The target is a macro domain-containing protein.

Target sequence: MNKITGDLIALAQAGEFDVIIHGCNCFCTMGAGIAKIIKKEFPEAYHADLNTISGDKEKLGRYSEANIIRDDCNFIILNAYTQFNWRGQGIKAAYHANRNVFKRVKQNFPTAKIAYPMIGAGLAKGDWNMIATIIDEELGDLDHRLVVLPTP

Starting minibinder: MRRPSRSERRRERRRRRLSPPIFQLMKVLRPLVRRRRAQGGRDPVVNALIALLIEILRRMVAAL

Folding the sequences together gives this model.
């Protein structure tokens, strides 16, 4: 997995990425972490999430999408449904949902420059290593990378 | 799992038809925006192309 240091949203606004992907629960909240910033800065992404059925387990492994079109930047945001809710899902369900999301991403965006943060922030380090392996397996040789904020 | 309704199937077919050309136009727009920035907005042809592509994209996205 290729990894770079930076601000995912600032880099997308600078034109570095075609598609950015962030993890969402299935309850249309976007209330924490990078999802809260995306909700504030890109209301189209929040509206795409709201157009889904809150609490629908069939969302797991899928995503909703928003086209961000500004005078000075454009890109696509994917709201990836990688967990049902924080407390009601086993880690194997999260792995399965991530695998299905990224399989669909490869199918639908094979030529895109793709970027994502650490999906499932707050998971144990070993759990992220498994999600990162899944992403590498499903995206393969596509143009994709992890973007992490610099450590203070 | 519920079977999708007639209107849901129609929306999904429209997304499949429109999403590839929307994505391709977004890829065309991005280097033009970089060019405008590098030129300090002084090329009126580049400015007009950007405005036109943004209008087309917004109308295509509104049709989703």
């Amino acid at each position: 997995m290729n990894k770079i240091t930076g601000d995912l949203i600032a880099l997308a606004q600078a034109g570095e990425f075609d598609v950015i992907i962030h993890g969402c629960n299935c309850f249309c909240t976007m209330g924490a972490g990078i999802a809260k910033i995306i909700k504030k800065e890109f209301p189209e992404a929040y509206h795409a999430d709201l157009n889904t059925i809150s609490g629908d387990k069939e969302k797991l492994g899928r995503y909703s999408e928003a086209n961000i079109i500004r005078d000075d930047c454009n890109f696509i945001i994917l709201n990836a449904y990688t967990q049902f809710n924080w407390r009601g899902q086993g880690i194997k369900a999260a792995y399965h949902a991530n695998r299905n999301v990224f399989k669909r991403v490869k199918q639908n965006f094979p030529t895109a420059k793709i970027a994502y943060p650490m999906i499932g922030a707050g998971l144990a380090k070993g759990d992220w290593n498994m999600i990162a392996t899944i992403i590498d397996e499903e995206l393969g040789d596509l143009d994709h990378r992890l973007v992490v904020l610099p450590t203070p | 799992m519920r079977r999708p309704s007639r209107s849901e199937r129609r929306r999904e077919r429209r997304r499949r038809r429109l999403s590839p050309p929307i994505f391709q136009l977004m890829k065309v727009l991005r280097p033009l925006v970089r060019r405008r920035r590098a030129q300090g907005g002084r090329d009126p042809v580049v400015n007009a192309l950007i405005a036109l592509l943004i209008e087309i994209l917004r109308r295509m996205v509104a049709a989703l």

All structures and effects described here come from computation, and none has been measured in an experiment.

## Round 1

The starting design is the first template, and it receives M1A+M26Y+L57V. Binder M1, in the N-terminal loop, rests on target E58. M26, in helix 1, lies across target N67, N74, F75 and I76, while L57, in helix 2, leans on target I69.

Computed binding goes down sharply, and the variant cannot be placed reliably on the target. Tyrosine may be too bulky at 26, or valine too short at 57, but their effects cannot be separated.

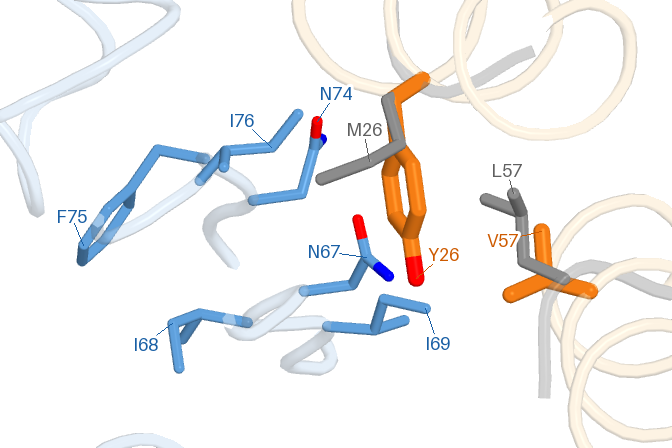
M26Y+L57V overlaid on the template pose near target N67, I69 and N74, with old side chains gray, new ones orange and target residues blue. Each close-up shows one of several predicted models, with close polar atoms joined by dashes; the text counts only contacts that most of the models share.

## Round 2

M1Q+R58K changes the methionine on target E58 and a helix 2 arginine that only grazes target I69.

Predicted affinity is essentially unchanged, so the template stays. Binder Q1 hardly reaches target E58, K58 settles against target I69, and binder R37 gains a hydrogen bond to the backbone of target D72. Either these contacts matter little or the gains and losses cancel.

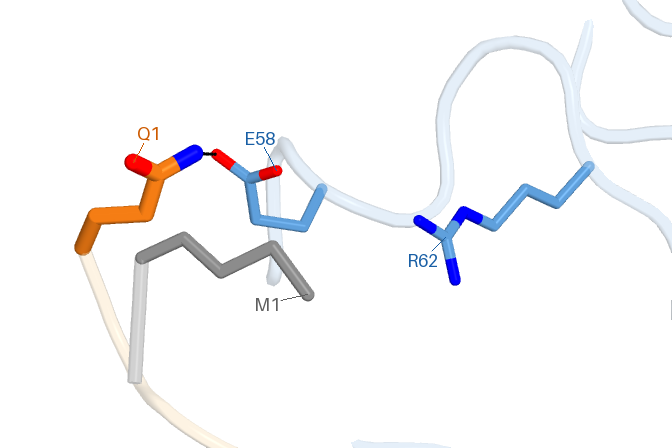
M1Q beside target E58 and R62.

## Round 3

Next is F23D+L29F+R58Q. Binder F23, in helix 1, sits against target D18, I76 and A112, whereas L29 and R58 merely brush target N74 and I69, respectively.

The set is expected to reduce affinity greatly, and no dependable complex emerges. I suspect F23D, which replaces an aromatic ring with a negative charge beside target D18, although it is not tested alone.

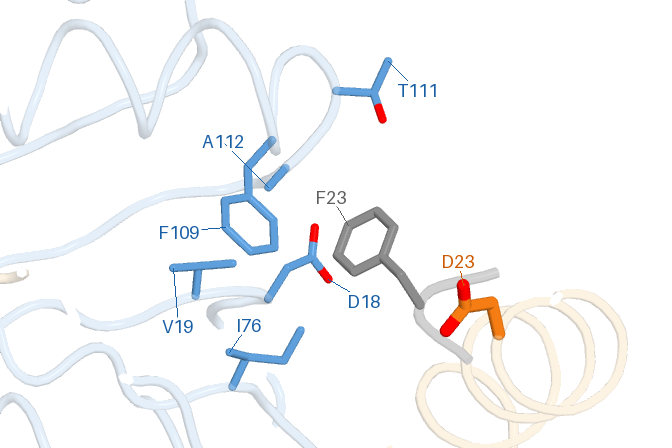
F23D on the template pose, among target D18, I76, F109 and A112.

## Round 4

M1H+R30Y alters the contact with target E58 and an arginine in helix 1. Binder R30 lies against target G15 and D18, forms a salt bridge with D18, and hydrogen bonds to both backbone and side chain of target N74.

Computed binding goes far down, leaving no trustworthy pose. Tyrosine cannot supply the positive charge, and its rigid ring probably fits this polar site poorly.

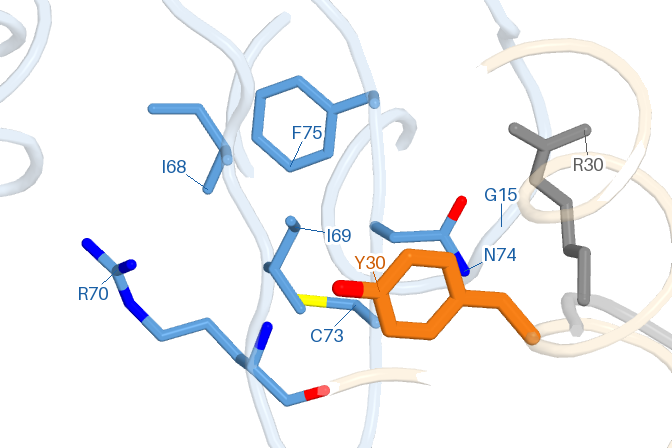
R30Y overlaid on the template pose near target G15, N74 and F75.

## Round 5

F23K+K27H+R30S changes three binder residues around target D18. F23 also covers target I76 and A112, K27 lightly touches target D18 and T111, and R30 links target D18 to N74.

A large reduction in affinity is expected, and the binder's position becomes uncertain. Serine is too short to copy the arginine's links, and lysine at 23, though opposite in charge to target D18, likely gives up the ring's packing.

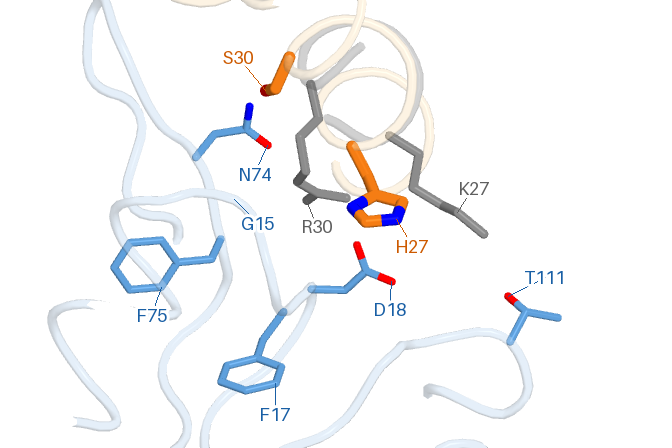
K27H+R30S on the template pose, with target D18, N74 and T111.

## Round 6

In M1K+M26N+R30H, the old residues contact target E58, the patch of target N67 and N74 to I76, and target G15, D18 and N74, respectively.

Computed binding goes down. Binder K1 only skims target E58, N26 hydrogen bonds to target N74, and H30 hydrogen bonds to target D18 and the N74 backbone. Binder K27 takes over the salt bridge to target D18, but R36 loses its bridge to target D71 and I54 its packing against target I69. The new polar bonds apparently fail to repay those losses and the methionine's broad contact.

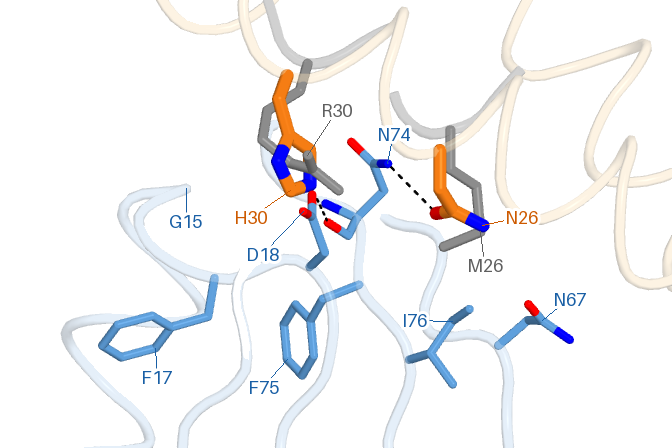
M26N+R30H facing target D18, N67 and N74.

## Round 7

P4R+V33Q replaces a loop proline with no consistent target contact and a helix 1 valine resting on target D72.

Computed binding holds about level, and neither substitution is kept. Yet binder Q33 hydrogen bonds to target N74 and the backbone of R70 and D71, while lying against target D72 and C73. Binder R4 lands near target R62, so repulsion between like charges may cancel a benefit from the glutamine.

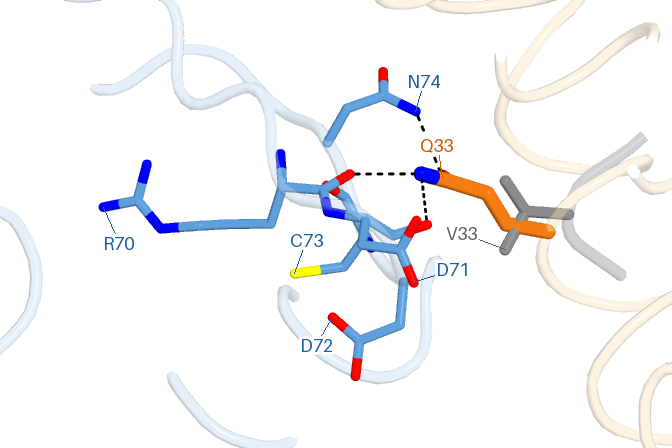
V33Q beside the target stretch from R70 to N74.

## Round 8

M1H+M26S+R30N revisits the methionine on target E58, the methionine spanning target N67 and N74 to I76, and the arginine bridging target D18 and N74.

This is expected to reduce affinity severely. Binder H1 keeps the contact with target E58, but S26 scarcely reaches the target, and N30 holds target N74 without the salt bridge to D18. Binder R36 again loses its bridge to target D71, and I54 its contact with target I69. Short side chains at 26 and 30 seem unable to span the gap.

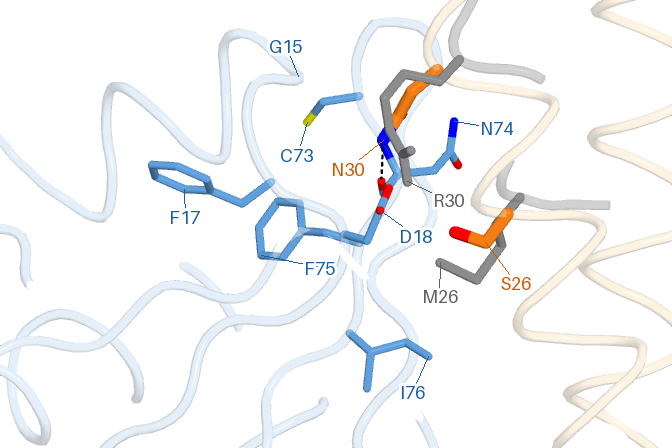
M26S+R30N with target D18, N74 and F75.

## Round 9

M1N+V61W acts near both ends of the binder, where M1 meets target E58 and V61, in helix 2, meets target N67.

Computed binding goes down steeply, with no credible pose to inspect. Since position 1 tolerates the similar glutamine in round 2, the likelier cause is a tryptophan crowding a space suited to valine.

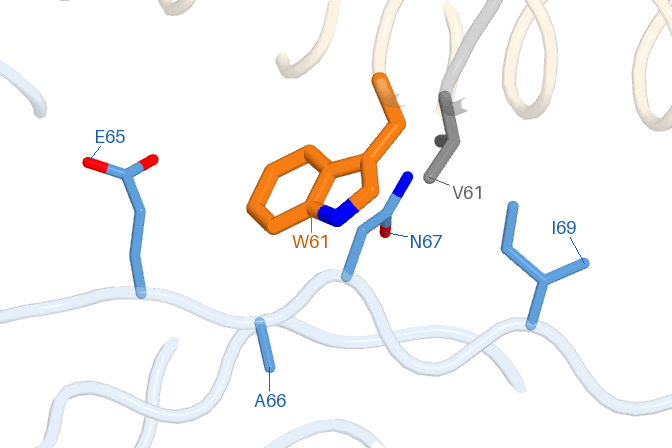
V61W near target E65, N67 and I69.

## Round 10

M26R+L57F+L64F enlarges three side chains. Binder M26 covers target N67 and N74 to I76, L57 touches target I69, and the terminal L64 just brushes target N67.

The expected result is much reduced affinity, and the model finds no convincing arrangement. The added bulk may keep the helices from seating against the target.

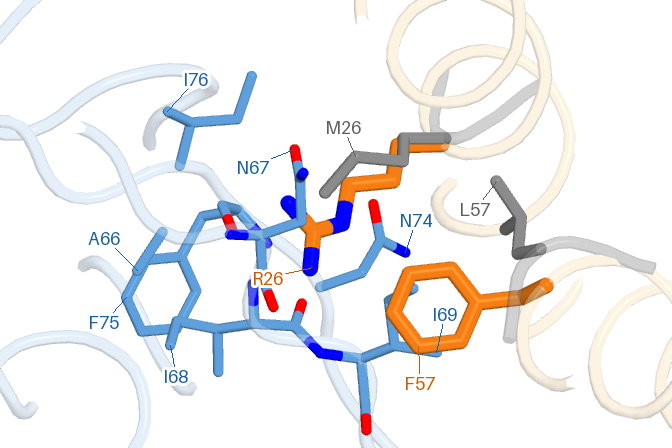
M26R+L57F overlaid on the template pose near target N67, I69 and N74.

## Round 11

V33R+R36H faces an acidic target loop. Binder V33 rests on target D72, and R36 grips target D71 through a salt bridge and a hydrogen bond to its backbone.

Computed binding goes down by a wide margin, and the placement is unreliable. Histidine is shorter than arginine and mostly neutral, so it probably loses that grip, and an arginine one turn earlier does not appear to compensate.

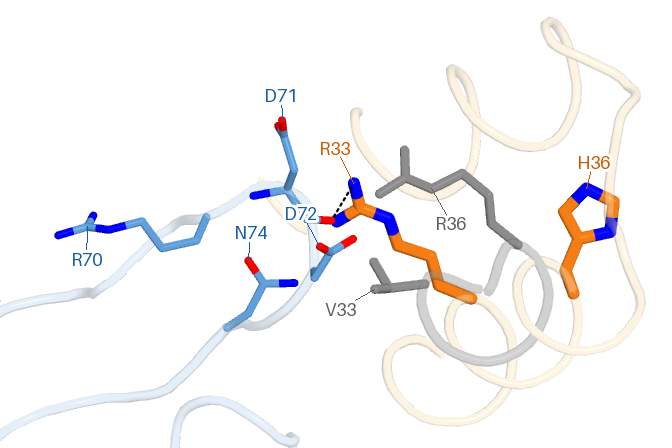
V33R+R36H beside target D71 and D72.

## Round 12

F23M+M26I+R58I replaces the ring on target D18, I76 and A112, the methionine on target N67 and N74 to I76, and the arginine grazing target I69.

Together they are expected to reduce affinity strongly, and no well-defined complex results. All three new residues are hydrophobic, which suggests that shape matters here: methionine lacks a flat ring, and branched isoleucine lacks methionine's reach.

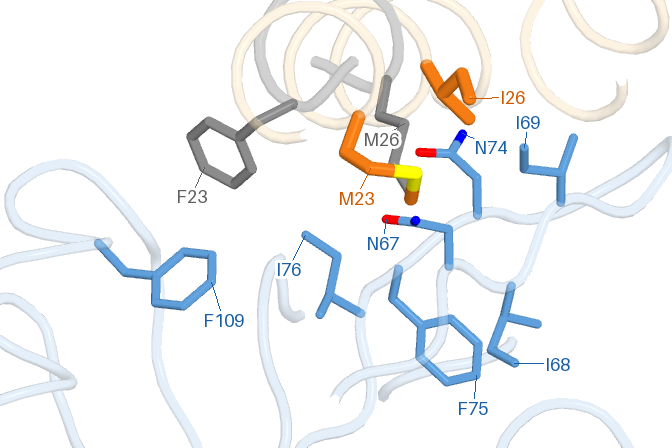
F23M+M26I on the template pose, with target N67, N74, I76 and F109.

## Round 13

S19H+V33K+R34Q runs along helix 1. Binder S19 hardly touches target E65, V33 sits on target D72, and R34 hydrogen bonds to the backbone of target G15.

Here computed binding goes down. Binder H19 gains contacts with target E65 and F109, K33 hydrogen bonds to target N74 and the R70 and C73 backbone, and Q34 keeps the bond to target G15. However, binder R30 loses its bonds to target N74, and I54 comes off target I69. Those losses may outweigh the additions.

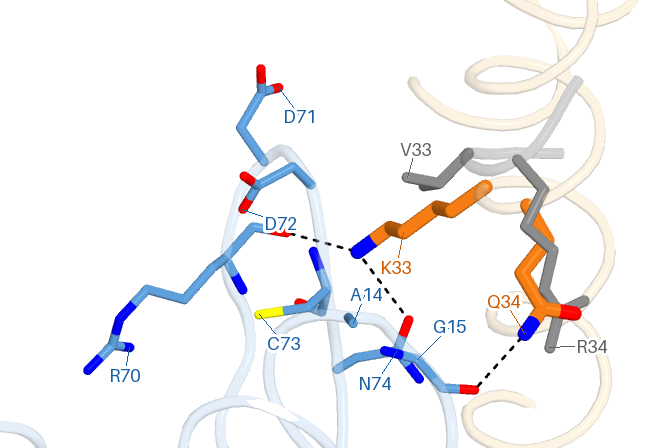
V33K+R34Q near target G15 and R70 to N74.

## Round 14

R30K+V33Q exchanges the arginine linking target D18 and N74, along with the valine on target D72.

The pair is expected to enhance affinity, and this variant becomes the template. Binder K30 keeps the salt bridge to target D18 and hydrogen bonds to the backbone of target F17 and N74. Q33 repeats its round 7 contacts, and binder R37 reaches the backbone of target D72. Lysine is the only replacement tried at 30 that retains a full positive charge, which plausibly preserves the anchor while glutamine adds bonds. Neither substitution is tested alone.

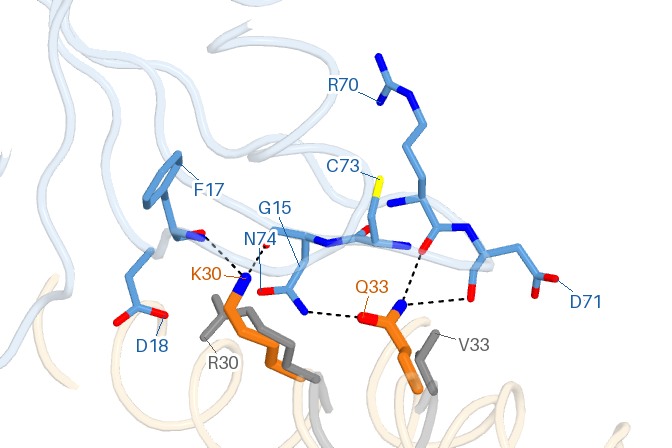
R30K+V33Q with target F17, D18, R70, D71 and N74.

## Round 15

The new template receives M1H+R37V. Binder M1 still rests on target E58, and R37 hydrogen bonds to the backbone of target D72.

Computed binding goes down heavily, without a reliable pose. Valine cannot make that bond and removes a positive charge near the acidic loop. Still, the starting design manages without the bond, so the contacts do not fully explain the drop, and M1H may contribute.

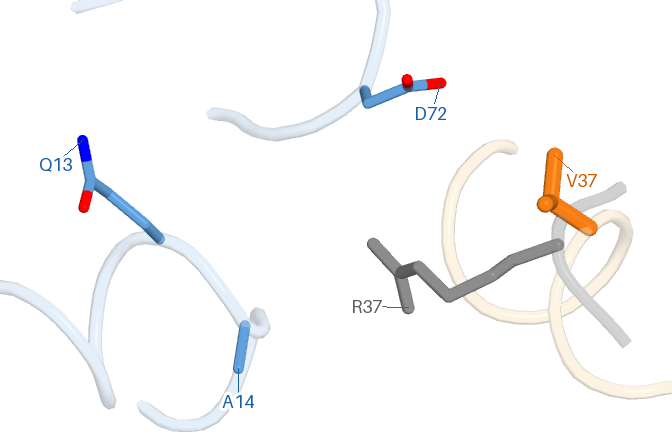
R37V overlaid on the template pose near target Q13, A14 and D72.

## Round 16

S19R+M26Q+L64I goes onto the same template. Binder S19 and L64 only skim target E65 and N67, respectively, while M26 covers target N67 and N74 to I76.

Computed binding goes up, and all three are kept. Binder R19 forms a salt bridge with target E65, hydrogen bonds to target N108 and lies against F109. Binder Q26 hydrogen bonds to target N67, N74 and the F75 backbone. I64 makes no lasting contact, and binder F23 comes off target I76. The gain probably comes from R19, Q26 or both, since arginine reaches new partners and glutamine offers polar groups at about methionine's length.

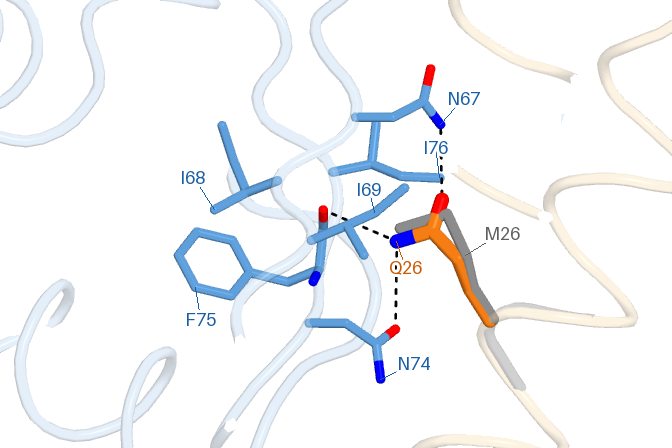
M26Q among target N67, N74 and F75.

## What the target wants

The best design is that of round 16, carrying S19R+M26Q+R30K+V33Q+L64I, and its predicted binding is far better than the start's.

Final sequence: MRRPSRSERRRERRRRRLRPPIFQLQKVLKPLQRRRRAQGGRDPVVNALIALLIEILRRMVAAI

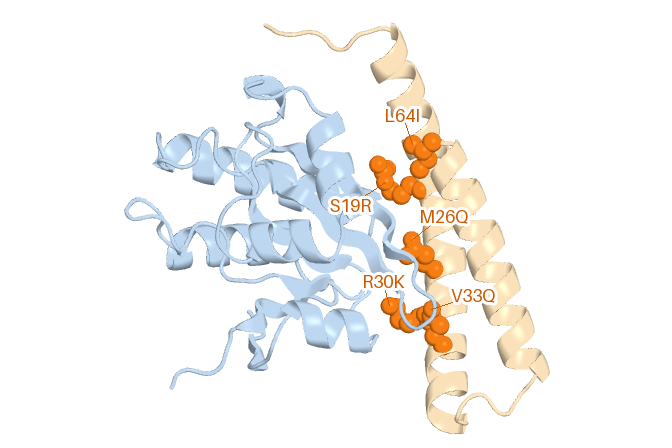
The final complex, with the target pale blue, the binder pale orange and side chains that differ from the start as orange spheres.

The predictions favor a helix 1 with long polar side chains around an aromatic F23, which lies on target D18, F109 and A112. They favor arginine at binder position 19 for target E65, lysines at 27 and 30 for target D18, and arginines at 36 and 37 for target D71 and D72. Glutamines at 26 and 33 suit target N74 and the backbone around it. On helix 2, the aliphatic I54, L57 and V61 cover target I69 and N67.

Because the substitutions come in groups, the cautions are inferences. The predictions disfavor losing the charge at binder position 30, 36 or 37, replacing the ring at 23, putting short, branched or bulky residues at 26, and placing aromatics at 57 or 61. New hydrogen bonds appear to help only when the existing hold on target D18, I69, D71 and N74 survives.